# Side-chain swaps in a minibinder for a DUF488 protein

The target is a bacterial DUF488 domain-containing protein.

Target sequence: MPVAIKRVYEDARDKDGVRILVDRVWPRGMSKEKAKLDHWMKEVGPSNELRKWFGHDPDKYDDFKKKYKEELKSGTQHKELEKLKQITKEHDKNITLLFSAKDEKYNQAQVLKEILDQQQ

Starting binder sequence: HSFYESLSPEDQRILDIIDQGFWLAGLPDADDPEEVLRVIRAFKAGGPEALVADLARRYGYEKEDQELILEGLREAERAHQ

Predicted complex (target, then binder):
Amino acid sequence: MPVAIKRVYEDARDKDGVRILVDRVWPRGMSKEKAKLDHWMKEVGPSNELRKWFGHDPDKYDDFKKKYKEELKSGTQHKELEKLKQITKEHDKNITLLFSAKDEKYNQAQVLKEILDQQQ
Amino acid sequence: HSFYESLSPEDQRILDIIDQGFWLAGLPDADDPEEVLRVIRAFKAGGPEALVADLARRYGYEKEDQELILEGLREAERAHQ
């Protein structure tokens, strides 16, 4: 039922379903062939300004979530979020959000997972 | 025995600068040893500017991202003087 999430550097598995990368910039050291993406939705990611401000600091994560959810209410990020919601519904939540950050808890993909898991 | 510990002291110092620069720019580290060696070599060849140019060619980073990375690397380099 919940949307799956994992680091893009882990091996691709058939059970991943639709594989969607949500990093704004391409992960260093990853080839397109190894990533086996169905979608790269770079425009859904947090702005460069927000990403730099966050700096992967767990103490900032609660504020980061609020700021990122606010960015997702308008513009290109909103349009891409609606596409992501549609893909998730079309595949009965059989999708995996991929990200490159080493911190598997305090990252932007977890925010998107919260949003997708709550949609009707 | 970690891959980091297998590097020479010079390469460890260079990697520390690079990783701090990426952290200041809000970018995650790569896990791939080949990528790590590549960024060290680029930094040795021409400092932050050469490294950013290599990343941009390899990964297609837009100018805004290149500038953020360059700023972070220059700050990290100054901190290690």

Structures and outcomes alike are computed, not measured, with each effect judged by comparing predicted interfaces.

## The surfaces facing target R28, K42 and N48

What happens when the binder takes E35D, Y59N and E64Y together? E35 rests on target R28 and G29, Y59 lies against target W26 and R28 and hydrogen-bonds to the G29 backbone, and E64 hydrogen-bonds to target N48. Predicted affinity falls against the reference, which is the starting design until a mutant beats it. The binder cannot be placed reliably, so neither the new contacts nor the swap responsible can be identified.

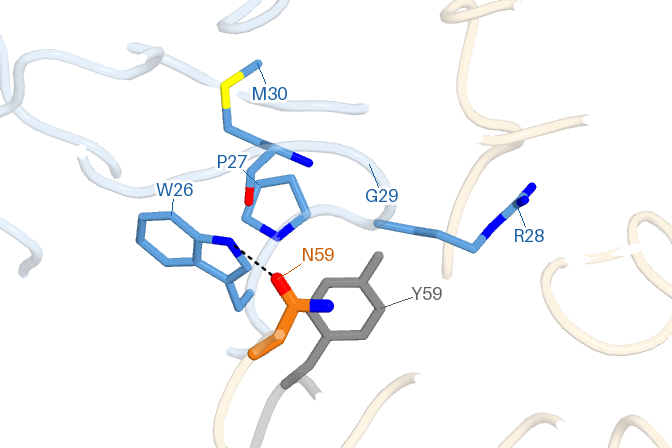
Binder Y59N, with the old side chain in gray, the new one in orange, and target W26, P27, R28, G29 and M30 in blue. Each close-up shows one of several predicted models, with close polar atoms joined by dashes; the description keeps to bonds found in a majority of the models.

How does E64D fare alone? E64 both touches and hydrogen-bonds to target N48. The swap is predicted to be harmless, though it brings no gain and is not kept. The shorter aspartate only grazes that asparagine, which suggests that the hydrogen bond contributes little.

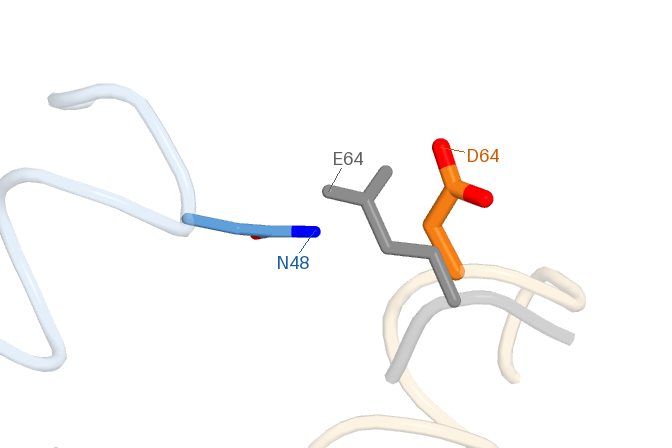
Binder E64D beside target N48.

What does E35P do? The glutamate sits in the binder's second helix, against target R28 and G29. This mutant is a poorer predicted binder, and its binding position is uncertain. Proline removes a negative charge near an arginine and also constrains the backbone, and either effect could explain the loss.

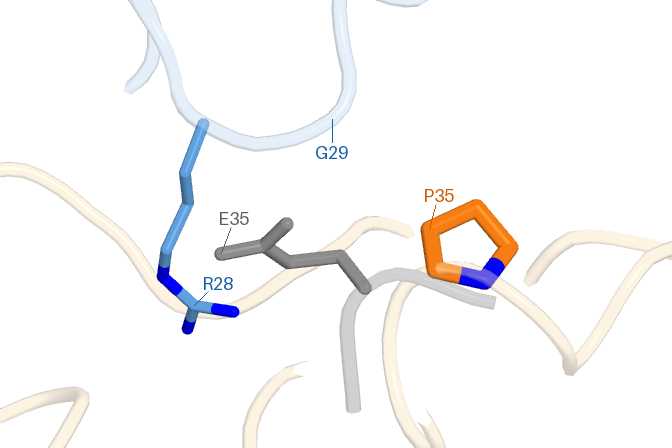
Binder E35P with target R28 and G29.

What follows from combining W23T, D32H and E62Y? W23 hydrogen-bonds to the backbone of target G55, D32 brushes target G29, and E62 forms a salt bridge with target K42. Predicted affinity stays about level, and the reference stands. T23 has no lasting contact, H32 meets target Y9, and Y62 leans on target K42. The two lost polar bonds may be dispensable, or the new packing may make up for them.

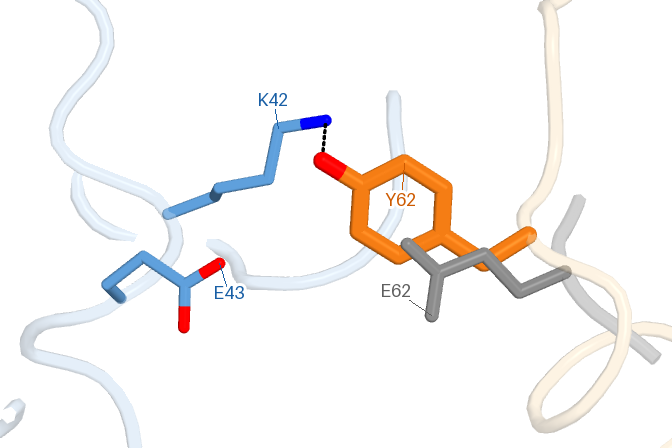
Binder E62Y near target K42 and E43.

## The patch at target V25 and the nearby binder loop

How do E35Q and D65W act together? E35 lies against target R28 and G29, while D65, in the fourth helix, touches target V25 and pairs with the charge of target R51. The mutant comes out far behind in the prediction, with no dependable binding arrangement. Tryptophan may be too bulky here, or the loss of charge at binder position 35 may be costly.

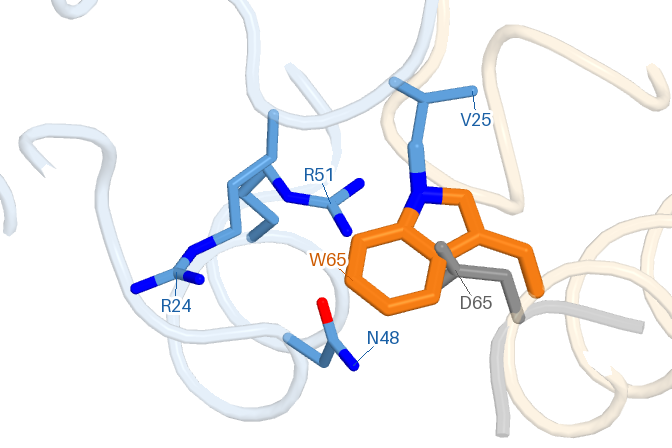
Binder D65W among target R24, V25, N48 and R51.

What about L27I, D32N and D65I? In the loop after the first helix, L27 touches target V25 and D32 grazes target G29, while D65 contacts target V25 and R51. Predicted affinity rises, and all three swaps enter the reference. I27 and I65 both rest on target V25, and N32 gains a hydrogen bond to the backbone of target G29. A nonpolar neighbour may suit the valine well enough to outweigh the lost salt bridge to target R51, although the new hydrogen bond could also explain the gain.

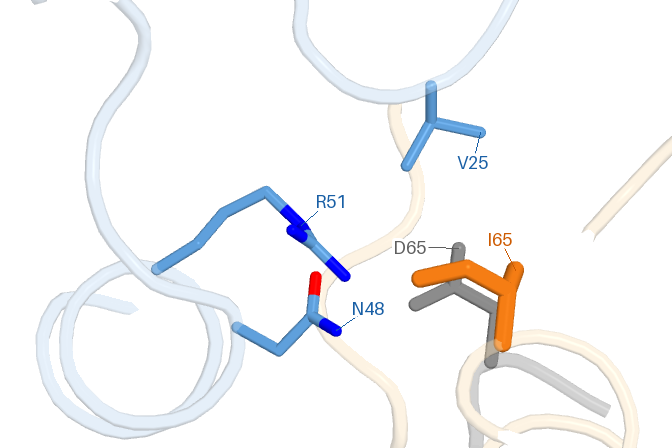
Binder D65I with target V25, N48 and R51.

Where do N32L, Y61F and E71I take the design? N32 and Y61 hydrogen-bond to the target backbone at G29 and W26, respectively, and E71 forms a salt bridge with target K52. The result is expected to be a weaker binder. All three polar links disappear: L32 touches target Y9 and G29, F61 retains contact with target V25, and I71 finds no stable partner. Binder D29 also loses its salt bridge to target K102. Nonpolar contact apparently fails to replace these links, though their individual worth is unclear.

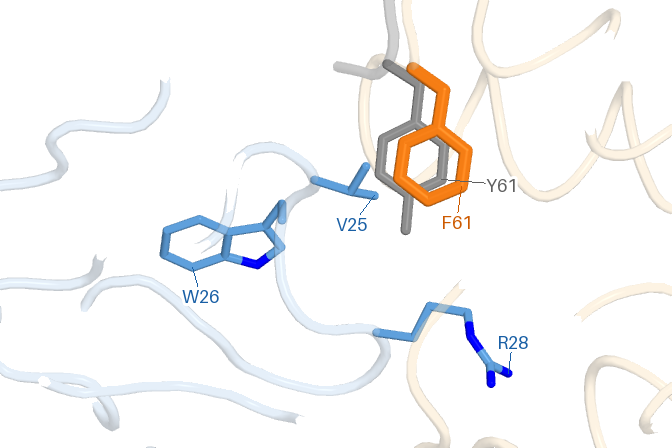
Binder Y61F beside target V25, W26 and R28.

What is the effect of W23K with D29S? In the reference, W23 only skims target G55, whereas D29 lies against target K102 in a salt bridge. The pair is predicted to be helpful, and this mutant becomes the reference. K23 still skims the glycine, S29 lightly touches target R7, Y9, R28 and K102, and binder D31 loses its salt bridge to target R7. These contacts do not explain the improvement.

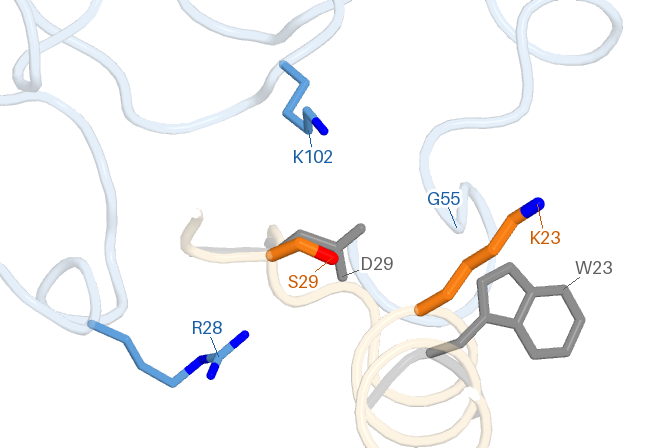
Binder D29S and W23K with target R28, G55 and K102.

How does the interface respond to F22Y, I27V and L68H? F22 rests on target R28, I27 on target V25, and L68 on target N48 and K52. Predicted affinity falls sharply. Y22 adds a hydrogen bond to the arginine and H68 keeps the leucine's partners, but the smaller V27 makes only glancing contacts. Looser loop packing or a more polar side chain at binder position 68 may be responsible.

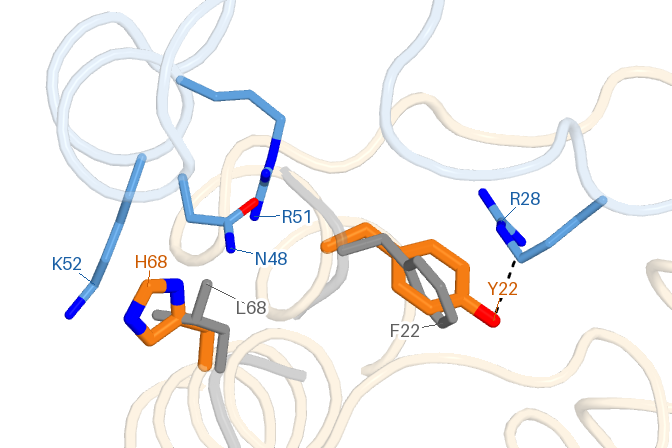
Binder L68H and F22Y with target R28, N48, R51 and K52.

What comes of L24Y, I27S and I65Q? L24 just reaches target K52, and both isoleucines sit against target V25. This mutant is a much poorer predicted binder. Y24 remains peripheral, S27 leaves the valine, and Q65 stays on it while hydrogen-bonding to target R51. Binder D31 switches its salt bridge from target K102 to R7. A plausible cause of the loss is the thinner nonpolar cover around target V25.

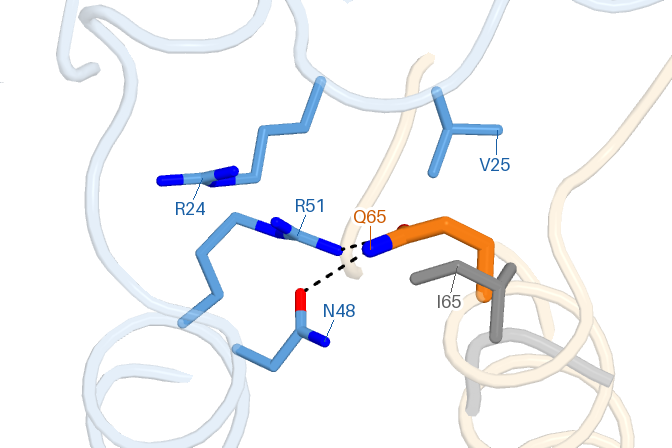
Binder I65Q among target R24, V25, N48 and R51.

## Around target R28 and the helix bearing N48 and K52

What if A30V accompanies E35Q? A30 and E35 both touch target R28, and E35 also forms a salt bridge with it and contacts target G29. The combination is predicted to be very harmful, leaving the binder without a trustworthy placement. Valine may crowd the arginine, while glutamine cannot balance its charge. The second explanation fits the other mutants that replace E35, provided that the shorter aspartate reaches the arginine poorly.

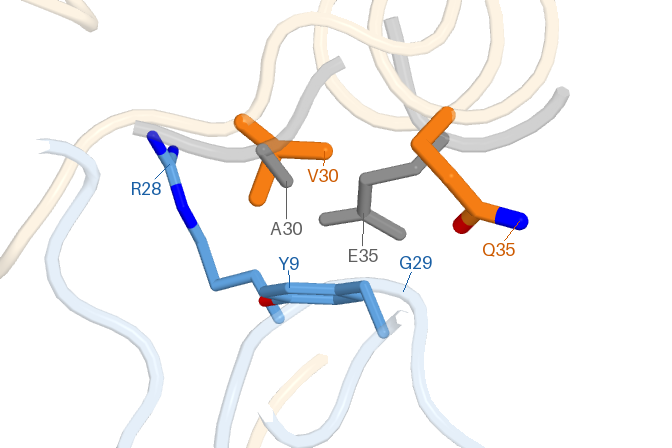
Binder E35Q and A30V near target Y9, R28 and G29.

Does E64V change the picture? E64 hydrogen-bonds to target N48 but also lies near the like-charged target E49. The mutant ties roughly with the reference in the prediction and is set aside. V64 hardly reaches the asparagine. As with E64D, the hydrogen bond seems expendable, and relief of charge repulsion may offset any small cost.

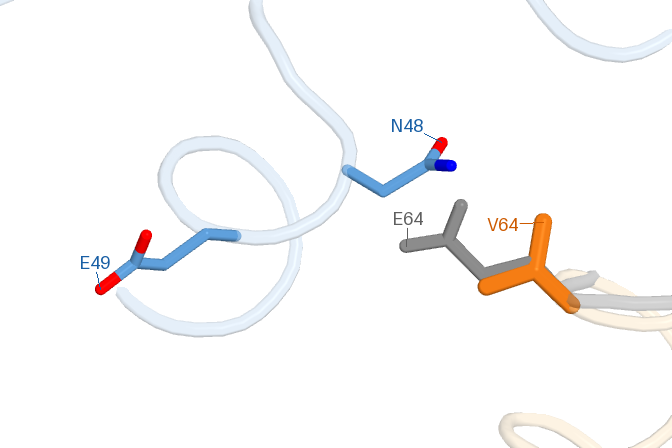
Binder E64V beside target N48 and E49.

How do Y61G and L68M compare with the reference? Y61 covers target V25 and W26 and hydrogen-bonds to the W26 backbone, while L68 touches target N48 and K52. The pair comes out behind in the prediction. M68 keeps the same partners, but G61 holds no lasting contact. Other contacts shift too: binder E62 moves from target K42 to R24, and binder L55 leaves target R28. Losing the tyrosine is the likelier cause, consistent with the mutant containing Y61F, though neither isolates it.

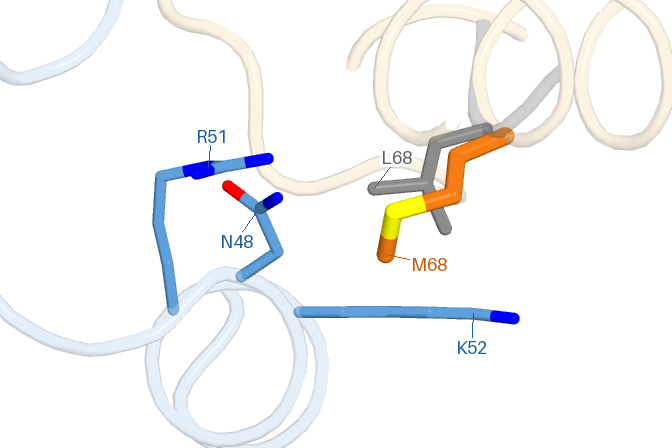
Binder L68M with target N48, R51 and K52.

What do A25R and L68F bring? A25, in the first helix, brushes target R51 and K52, and L68 rests on target N48 and K52. Predicted affinity drops. F68 retains both neighbours, while R25 presses a positive charge against target K52. Binder G26 loses a backbone hydrogen bond to target R51, although binder D19 gains a salt bridge to target R28. Repulsion is a reasonable explanation, but the bulkier ring may also contribute.

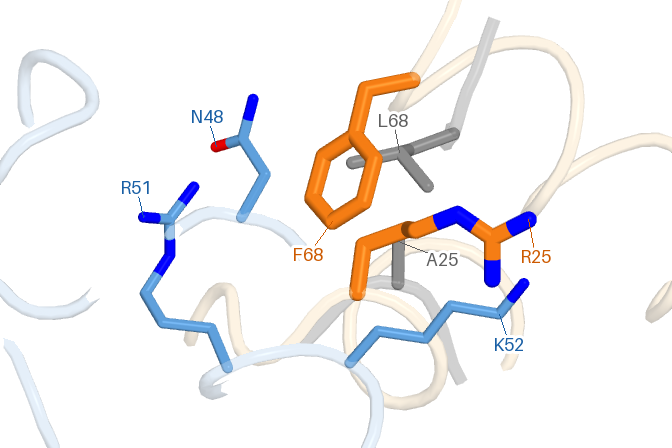
Binder L68F and A25R facing target N48, R51 and K52.

## The binder loop between target H56 and K102

What results from G26Q, S29I and E64Y? The G26 backbone hydrogen-bonds to target R51 and H56, S29 lightly touches target residues including R28 and K102, and E64 bonds to target N48. The mutant is expected to be a far weaker binder, and its placement is too uncertain to read contacts from. The loop may need a backbone shape that glycine adopts easily, though the other swaps cannot be cleared.

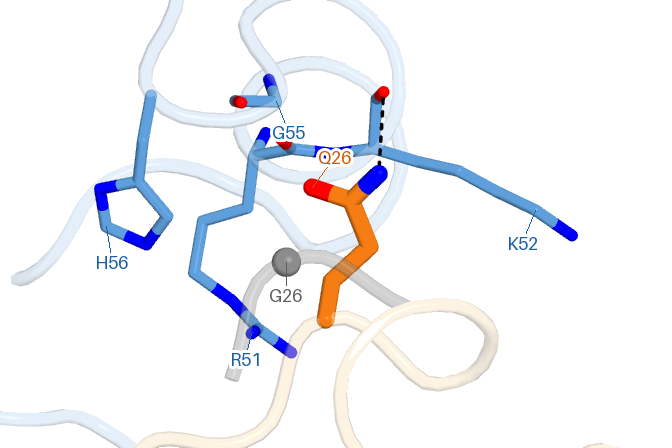
Binder G26Q near target R51, K52, G55 and H56.

How about L24N with S29Q? Both old residues make only light contact, L24 with target K52 and S29 with target R7, Y9, R28 and K102. Predicted affinity is essentially unchanged, so neither swap is carried forward. N24 still grazes its lysine, and Q29 settles against target K102. Both positions seem to tolerate an uncharged polar side chain.

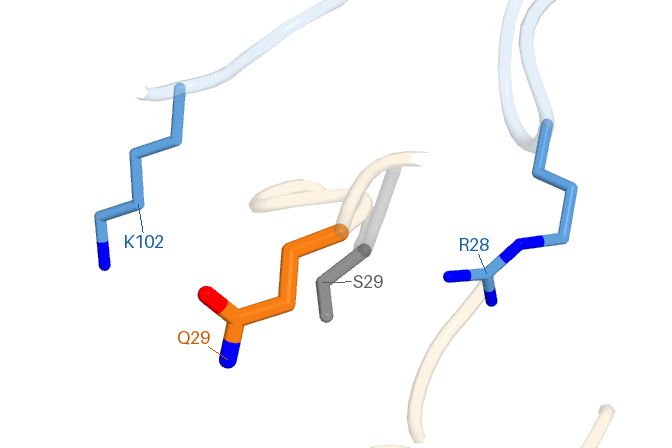
Binder S29Q with target R28 and K102.

What does I27L do on its own? I27 sits against target V25, and the swap restores the starting residue. This mutant comes out ahead in the prediction and becomes the reference. L27 reaches both target V25 and R51, although binder G26 gives up its hydrogen bond to that arginine. Leucine branches farther from the backbone than isoleucine, which probably fits this space better. The earlier gain with L27I therefore likely came from its companions, D32N or D65I.

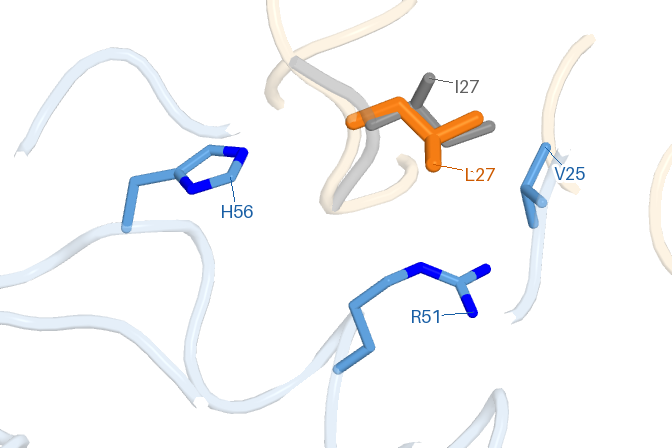
Binder I27L among target V25, R51 and H56.

Where does a mutant with L27T, D31E and L55D land? L27 touches target V25 and R51, D31 pairs with target K102, and L55, in the third helix, rests on target R28. Together the swaps are predicted to be harmless, and the reference stays. T27 makes only faint contacts, but E31 forms a salt bridge with target R7 and touches Y9, while D55 forms one with target R28. These charge pairs, along with shifts in the loop's contacts, may compensate for the missing leucine.

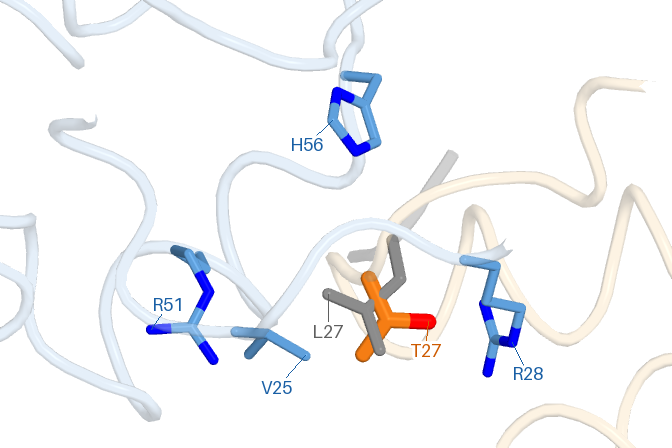
Binder L27T with target V25, R28, R51 and H56.

What happens with the nearby swaps G26L and P28Y? The G26 backbone hydrogen-bonds to target H56, while P28 lies on target S100 and A101 and bonds through its backbone to target R28. Predicted affinity falls steeply. L26 touches target R51, F54 and H56, and Y28 hydrogen-bonds to target Y9 and H56. However, binder L27 loses target R51, binder A30 leaves target R28, and binder S29 loses a hydrogen bond to target K102. The larger side chains probably make their contacts at the expense of the loop's overall fit.

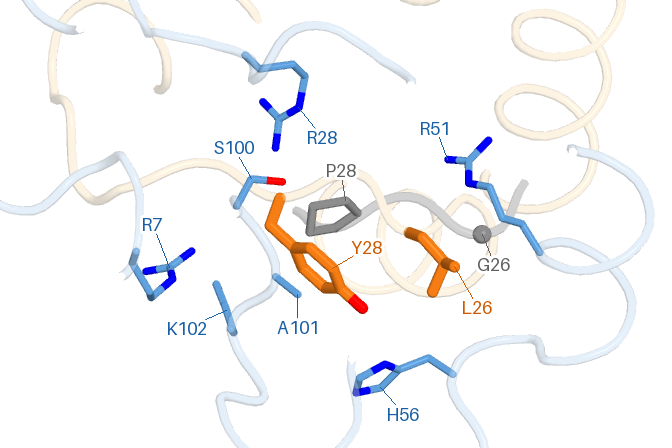
Binder P28Y and G26L with target R7, R28, R51, H56, S100, A101 and K102.

## The interface as a whole

The best design overall is the reference produced by I27L. It differs from the start by W23K, D29S, D32N and D65I, and is a far better predicted binder, with a confidently modelled interface.

Final binder sequence: HSFYESLSPEDQRILDIIDQGFKLAGLPSADNPEEVLRVIRAFKAGGPEALVADLARRYGYEKEIQELILEGLREAERAHQ

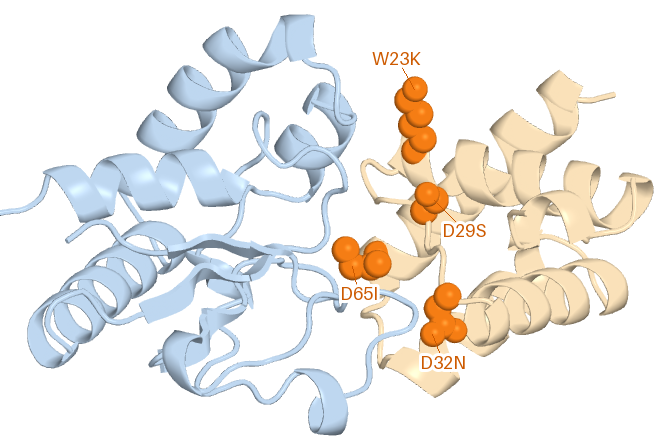
The final complex, with the target in pale blue, the binder in pale orange, and side chains that differ from the start as orange spheres.

The predictions favor a binder that surrounds target R28 and gives target V25 nonpolar neighbours. Binder F22, A30, E35, L55 and Y59 gather around the arginine, and glutamate is preferred at position 35, since every mutant replacing it falls behind. At the valine, the favored binder residues are L27, Y61 and I65. Leucine beats isoleucine at 27 in a direct comparison, whereas support for a hydrogen-bonding tyrosine at 61 and a medium-sized nonpolar side chain at 65 comes from combined swaps.

Combined swaps also favor keeping binder G26, P28 and A30 compact, with leucine at 68 and uncharged polar residues at 29 and 32. There is more freedom at binder position 64, which accepts aspartate or valine, and apparently at 23 and 62. The predictions argue against crowding the loop, placing positive charge beside target K52, and stripping nonpolar cover from target V25 without compensation. They favor preserving this overall fit above adding any one hydrogen bond or salt bridge.